# Side chains at the interface of a YlxR minibinder

A histidine, able both to pack against rings and to form hydrogen bonds, sits among leucines, alanines and glutamates on a helical face of the target, a YlxR family protein. A 78-residue minibinder meets this face mainly with its second and third helices. All structures and binding changes here are computed predictions, untested by experiment.

Target sequence: MGQVRTCISCRSQAPRSELTRIVVSEGRLLVDREACQSGRGAWLHPKLECVHNALERRAFRRALRIRDVDDTEVRKYAEQLAEATASAQTAKVVDRTMDQS

Starting binder: SDEPYAQQLKNPRARSFFRFIMYVLTQIYLRSGGRLSADDLLQAALAAYEQYGFSRKDRRSIRRNLKRGIKRMIREHQ

A model of the two together, with the target as the first chain:
């Protein structure tokens, strides 16, 4: 029964425990994994499409009411999500090769 | 450079995805020590793009340009 938040990318509600908080600090977007940092926050599903879409559409400008922002950390987060999906796929390829030997 | 293949994608959303995933695939390939084939990398990219709602036309174009971009990337790192 936790509090719900709206993902700024897909606009769907979810429990805050299922979302990743993004905050702005000194002109930088930070990934607030423990949802403990002070300041204005935006929420995203921890999924490639949601994070990448937020970056592409500059959704953080509207959600956090900022004009310019360094989004480097969020871009790295998106890369980590994509890498996890792609690595899981390449691991399946390796397993199949070993199983069929 | 992947830019010629990115420019073949007229849909800006598809182009953005292409540039993004090509960067990620390059890192995966290098980290593997060049042990992944072009087909392995293509399948990984397609798993990622399943999460996007691209049209059938865009999916075909993305797949075609990914195949070319991946093969070029592998040649450049051999």
């Amino acid at each position: 029964m936790g509090q719900v938040r709206t993902c700024i990318s897909c606009r769907s509600q979810a429990p805050r425990s299922e979302l990743t908080r993004i905050v702005v600090s000194e002109g930088r977007l930070l990934v607030d994994r423990e949802a403990c940092q002070s300041g204005r926050g935006a929420w995203l599903h921890p999924k490639l499409e949601c994070v990448h879409n937020a970056l592409e559409r500059r959704a953080f400008r509207r959600a956090l009411r900022i004009r310019d922002v360094d989004d480097t950390e969020v871009r790295k987060y998106a890369e980590q999500l994509a890498e996890a999906t792609a690595s899981a796929q390449t691991a399946k390829v390796v397993d199949r090769t070993m199983d069929q030997s | 450079s992947d830019e010629p293949y990115a420019q073949q994608l007229k849909n800006p959303r598809a182009r953005s995805f292409f540039r993004f995933i090509m960067y990620v695939l390059t890192q995966i390939y290098l980290r593997s020590g060049g042990r992944l084939s072009a087909d392995d990398l293509l399948q990984a990219a397609l798993a990622a793009y399943e999460q996007y709602g691209f049209s059938r036309k865009d999916r075909r174009s993305i797949r075609r340009n990914l195949k070319r971009g991946i093969k070029r990337m592998i040649r450049e790192h051999q």

The histidine is target H52. Each trial makes two swaps in the incumbent, the best binder so far, and is compared with it.

## Trial 1

F to V at position 20, with V to S at position 24, scores far below the starting design. Originally, binder F20 lies against target L48, H52, A78 and E79, and binder V24 against target A82 and E83. The variant cannot be placed reliably, plausibly because both swaps strip nonpolar surface from helix 2.

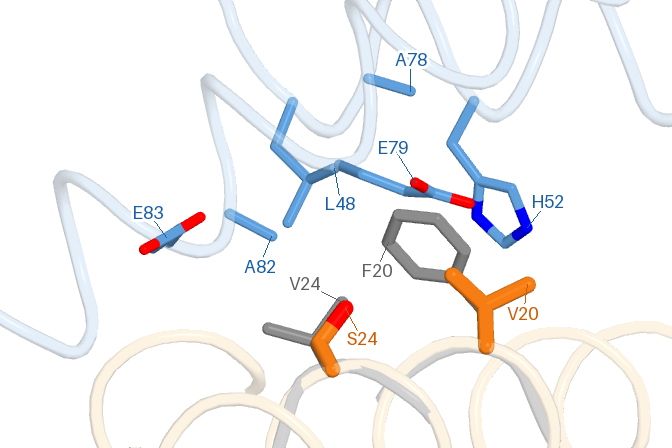
The swaps at 20 and 24, overlaid on the earlier pose near target H52 and A82, with old side chains gray, new ones orange and target residues blue. Each close-up shows one of several predicted models, with close polar atoms joined by dashes; the text counts only contacts that most of the models share.

## Trial 2

S to A at position 16 and F to V at position 20 are predicted to destabilize the complex greatly. The binder gives up both a hydroxyl that hydrogen-bonds to target H52 and a ring that covers it. No dependable pose emerges, suggesting that this patch helps seat the binder.

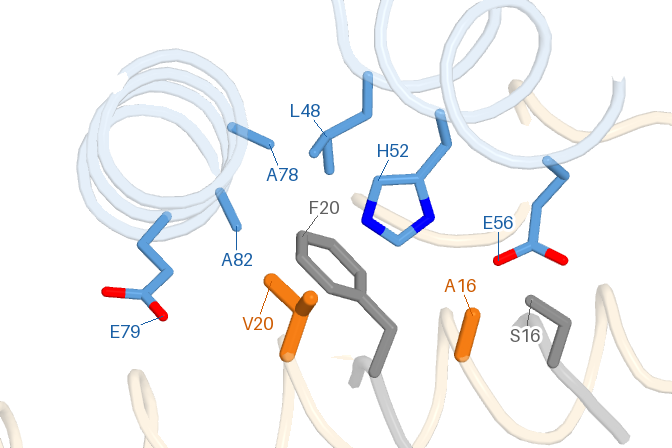
The swaps at 16 and 20, with target L48, H52 and E56.

## Trial 3

With A to N at position 48 and Y to A at position 49, the modelled interface improves greatly, and both swaps carry forward. On helix 3, binder A48 only grazes the target. Asparagine reaches target L48, A82 and T85 and hydrogen-bonds to the A82 backbone. That is the likelier explanation, since neither residue at binder position 49 keeps a contact, but the swaps are not separated.

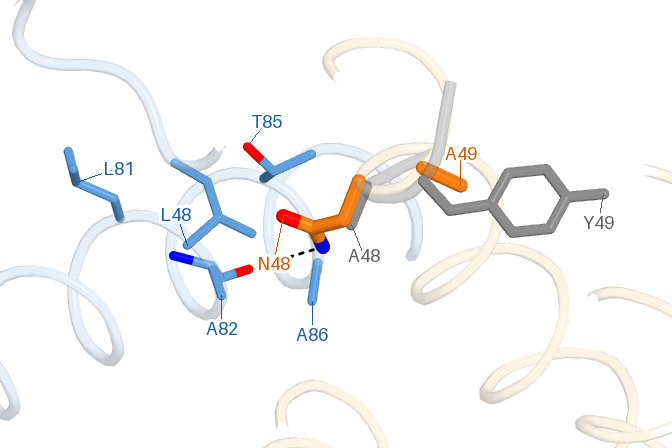
The swaps at 48 and 49, with target L48, A82 and T85.

## Trial 4

F to N at position 20, with I to R at position 28, is predicted to bind far worse. Binder N20 keeps only target H52 from the ring's broad footprint. New polar links, including a salt bridge from binder R28 to target E83, apparently cannot repay the lost packing.

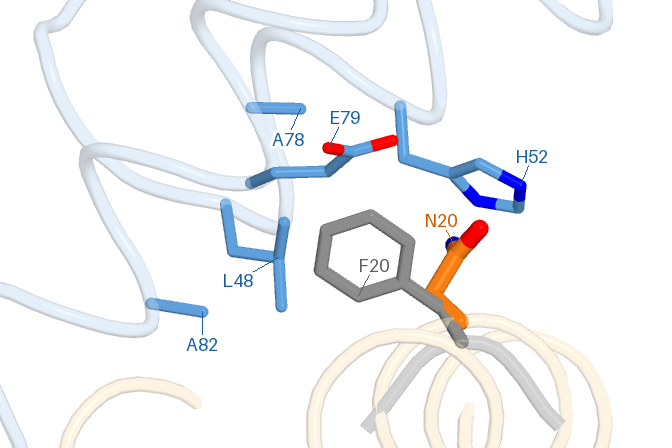
F to N at position 20, beside target L48, H52 and E79.

## Trial 5

The modelled interface deteriorates sharply with F to Y at position 20 and Q to T at position 51. Binder Y20 hydrogen-bonds to the backbone of target E79 but leaves A78 and A82, perhaps because a hydroxyl suits these alanines poorly. The shorter binder T51 loses glutamine's hydrogen bond to the target L48 backbone.

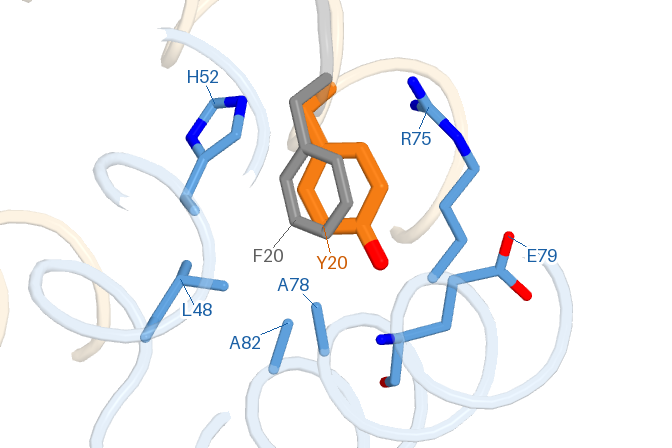
F to Y at position 20, among target H52, A78 and E79.

## Trial 6

R to K at position 13 and S to R at position 16 score level with the incumbent, which stays. Lysine preserves the salt bridge to target E49. Binder R16 trades hydrogen bonds to target H52 and E56 for a salt bridge with E56, seemingly an even exchange.

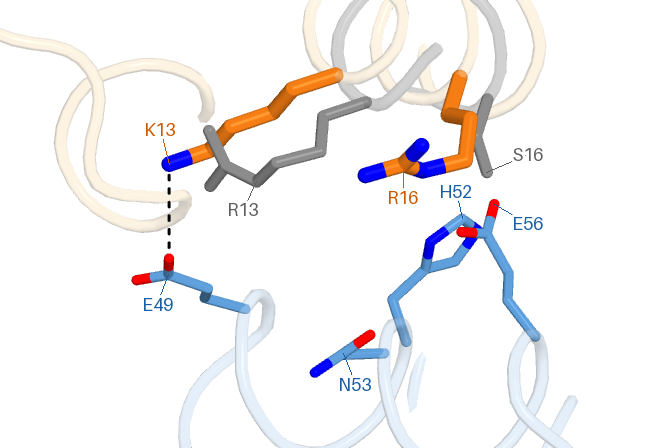
The swaps at 13 and 16, with target E49, H52 and E56.

## Trial 7

I to V at position 28, with N to L at position 48, scores below the incumbent. Valine falls away from target E83. The new leucine still meets target A82 and T85, but its side chain cannot hydrogen-bond, hinting that asparagine supplies more than bulk.

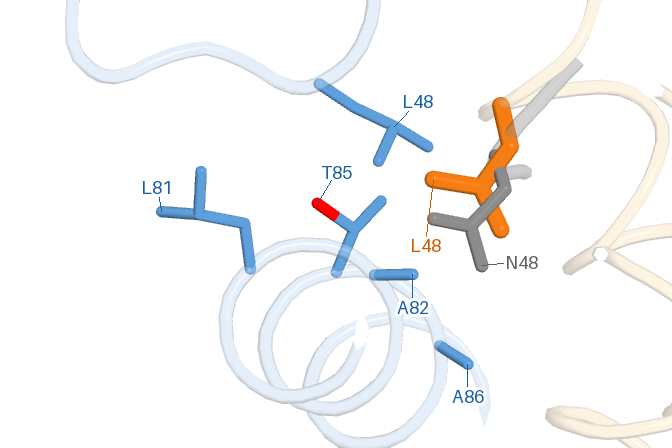
N to L at position 48, near target A82 and T85.

## Trial 8

R to K at position 13 and F to L at position 20 are predicted to stabilize the complex, and both enter the incumbent. Binder K13 adds packing to its salt bridge with target E49. Binder L20 keeps a hydrophobic side chain against target L48, H52 and E79, though it gives up A78 and A82. These contacts do not clearly explain the gain.

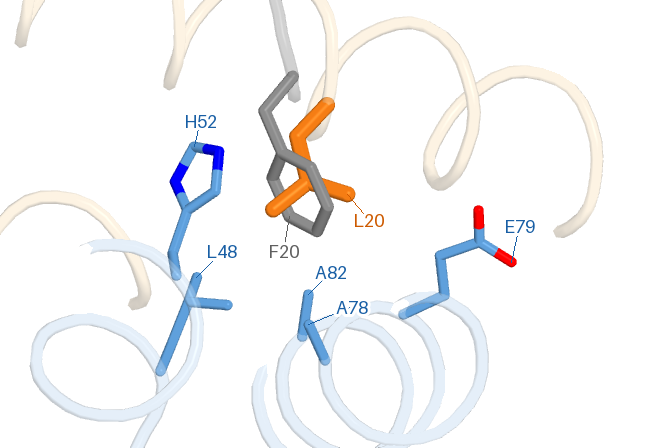
F to L at position 20, beside target L48, H52 and E79.

## Trial 9

With I to V at position 21 and I to S at position 28, the design is predicted to bind worse. Binder I21 brushes target A82, while binder I28 rests on target E83 and A86. Neither smaller replacement holds a contact, so lost packing is the probable cost.

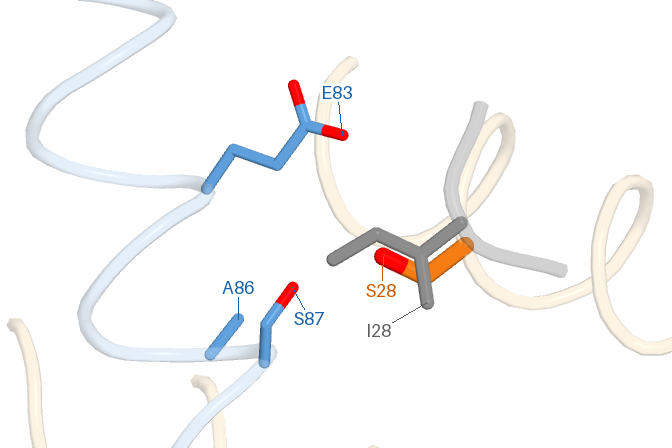
I to S at position 28, near target E83 and A86.

## Trial 10

L to F at position 20, with D to R at position 40, scores above the incumbent and replaces it. The restored ring covers target L48, H52, L55 and A78. Contacts along helix 2 rearrange: binder Y23 moves to target R75, and binder Q27 and R31 engage target E79. Binder R40 has no lasting contact, though its charge may suit this acidic face. Given trial 8, the ring alone cannot take the credit.

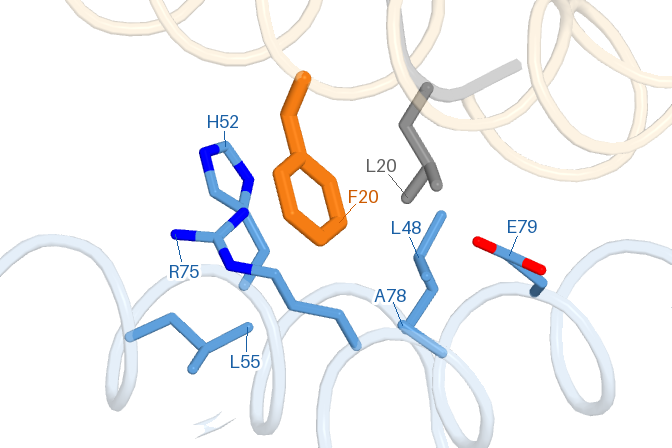
L to F at position 20, among target L48, H52, L55 and A78.

## Trial 11

S to H at position 16 and Q to Y at position 51 are predicted to destabilize the complex. Binder H16 loses serine's hydrogen bonds to target H52 and E56. Tyrosine lies against target T85, abandoning glutamine's bonds to the backbone of target L48 and E49. Either loss could contribute.

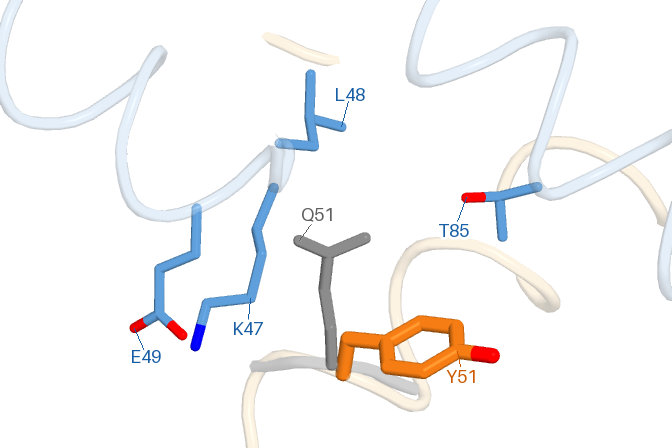
Q to Y at position 51, with target L48, E49 and T85.

## Trial 12

Q to R at position 27 and A to I at position 44 leave predicted binding about unchanged, and neither is kept. Arginine adds a salt bridge to target E79, and isoleucine reaches target A82 and A86. Meanwhile binder Q51 loses packing against target L48 and E49, possibly cancelling those gains.

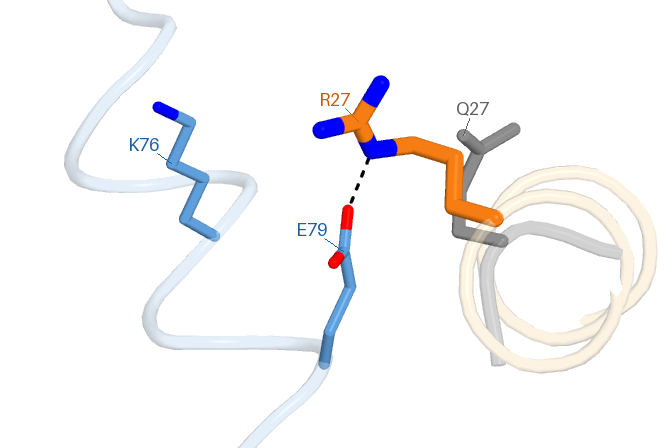
Q to R at position 27, near target K76 and E79.

## Trial 13

I to L at position 28, with Y to E at position 52, scores far below the incumbent. Leucine retains the contact with target E83. Binder E52, however, loses tyrosine's hydrogen bond to target H52 and puts a negative charge beside target E49. Repulsion is a likely cause, along with the loss of binder Q51's backbone bonds.

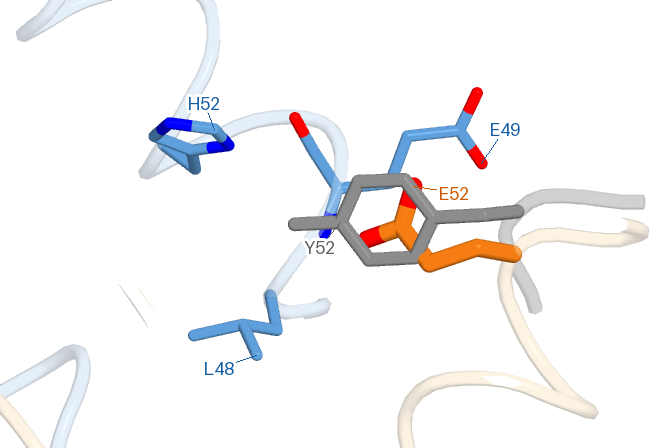
Y to E at position 52, beside target L48, E49 and H52.

## Trial 14

The modelled interface holds roughly steady with I to H at position 28 and Q to Y at position 51, so the incumbent stays. Tyrosine again forfeits glutamine's backbone bonds. Binder H28 remains against target E83 and hydrogen-bonds to the target E79 backbone, which may compensate.

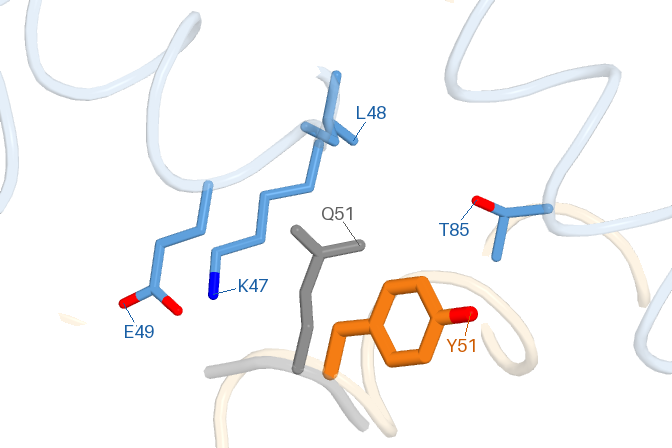
Q to Y at position 51, near target L48, E49 and T85.

## Trial 15

Q to Y at position 51 and Y to H at position 52 are predicted to destabilize the complex severely. The binder shifts: its Y51 meets target C10, E49 and C50, and its K13 loses the salt bridge to target E49. The new histidine makes no bond to target H52, suggesting that the original pair helps position helix 3.

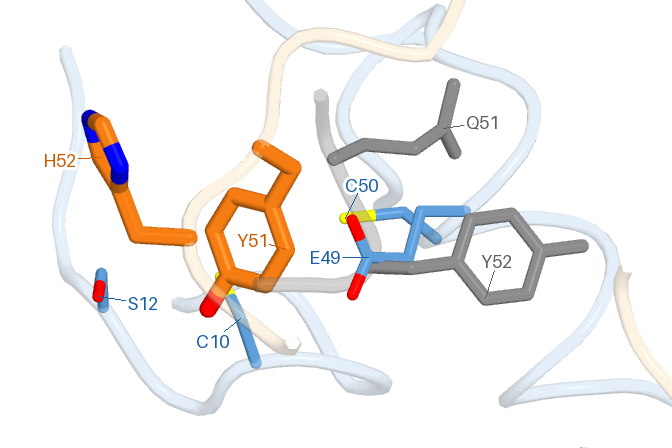
The swaps at 51 and 52 near target C10, E49 and C50, with the old binder overlaid on the new pose.

## Trial 16

F to Y at position 20, with I to V at position 28, is predicted to bind much worse. Valine still touches target E83, but binder Y20 loses target L55, and binder Y23 and Q51 also lose packing. As in trial 5, the added hydroxyl may fit this largely nonpolar patch badly.

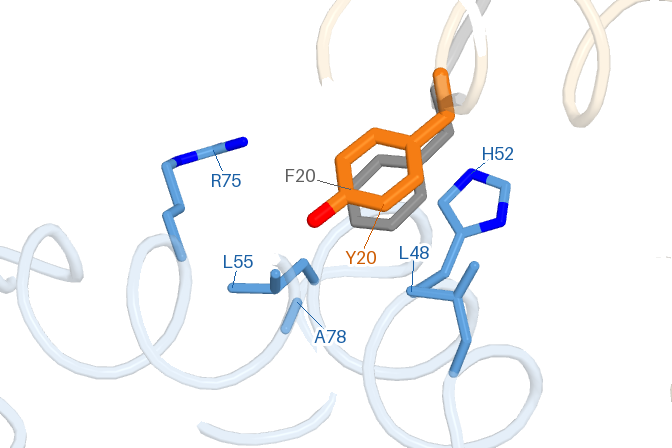
F to Y at position 20, among target H52, L55 and A78.

## Trial 17

With F to N at position 17 and I to V at position 21, the modelled interface deteriorates drastically, leaving no trustworthy pose. The original residues only skim target H52 and L48, respectively, so direct contacts explain little. They may instead support the binder's own fold.

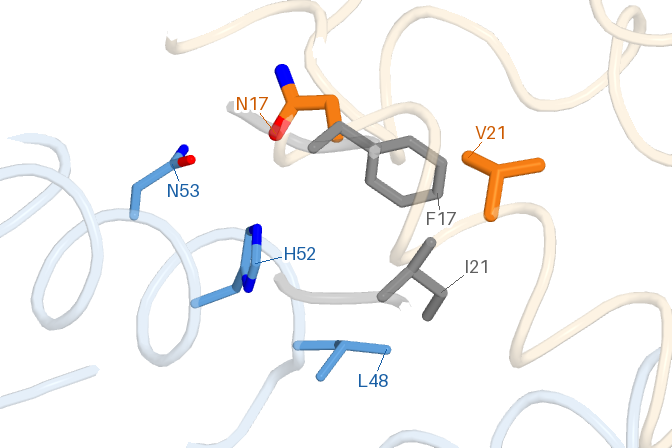
The swaps at 17 and 21, with target L48, H52 and N53.

## Trial 18

Y to W at position 23 and S to R at position 32 score about even with the incumbent and are not retained. Either ring rests on target R75. Binder R32 gains a salt bridge to target E83, perhaps redundant because binder R31 already pairs with it.

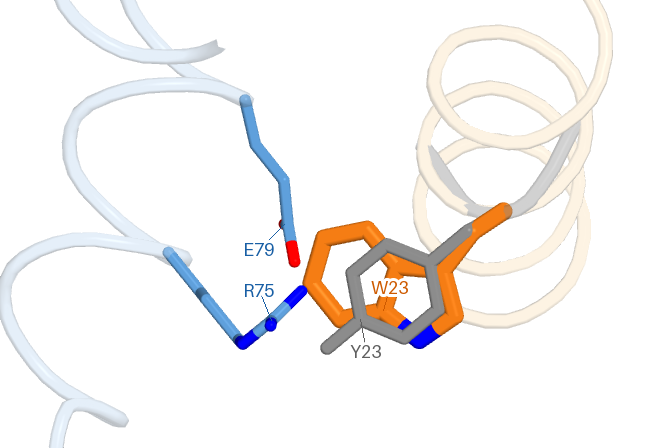
Y to W at position 23, near target R75 and E79.

## Trial 19

A to T at position 47, with Q to E at position 51, scores far below the incumbent. Binder position 47 moves from target Q89 to R96, and binder E51 pairs with target K92 and R96. These salt bridges apparently cannot replace glutamine's hold on the backbone of target L48 and E49.

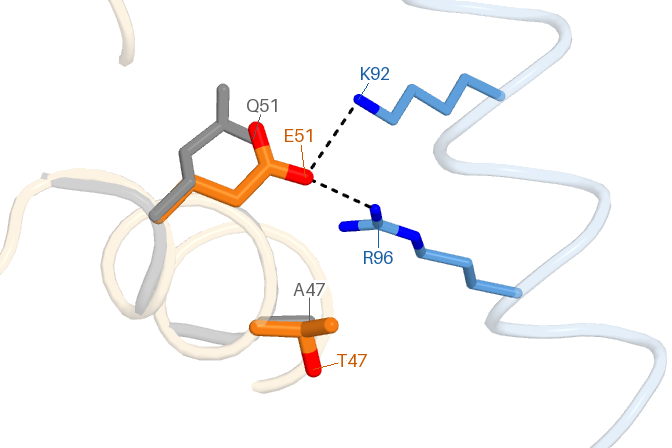
The swaps at 47 and 51 near target K92 and R96, with the old binder overlaid on the new pose.

## What this target wants

The best design is the variant from trial 10. It differs from the start by carrying K13, R40, N48 and A49, and it is predicted to bind far better, with a confidently modelled interface.

Final binder: SDEPYAQQLKNPKARSFFRFIMYVLTQIYLRSGGRLSADRLLQAALANAEQYGFSRKDRRSIRRNLKRGIKRMIREHQ

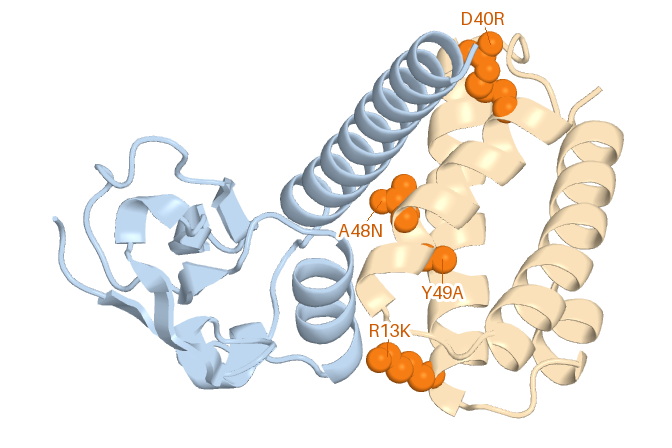
The final complex, with the target pale blue, the binder pale orange and side chains that differ from the start as orange spheres.

On binder helix 2, the predictions favor a sizeable hydrophobic residue, F or L, at position 20 against target L48 and H52. Around it, they favor a hydrogen-bond donor at 16 for target E56, positive charges at 13 and 31 for target E49, E79 and E83, and enough bulk at 28 to reach target E83. On helix 3, they favor the amides of binder N48 and Q51, which hydrogen-bond to the target backbone, and binder Y52, which bonds to target H52.

Because the swaps come in pairs, these preferences remain inferences. The predictions argue against small or polar residues and tyrosine at binder position 20, glutamate at 51 or 52, and trimming the hydrophobic pair at 17 and 21. Extra salt bridges at the rim bring no clear predicted gain, so preserving the central packing and hydrogen bonds comes first.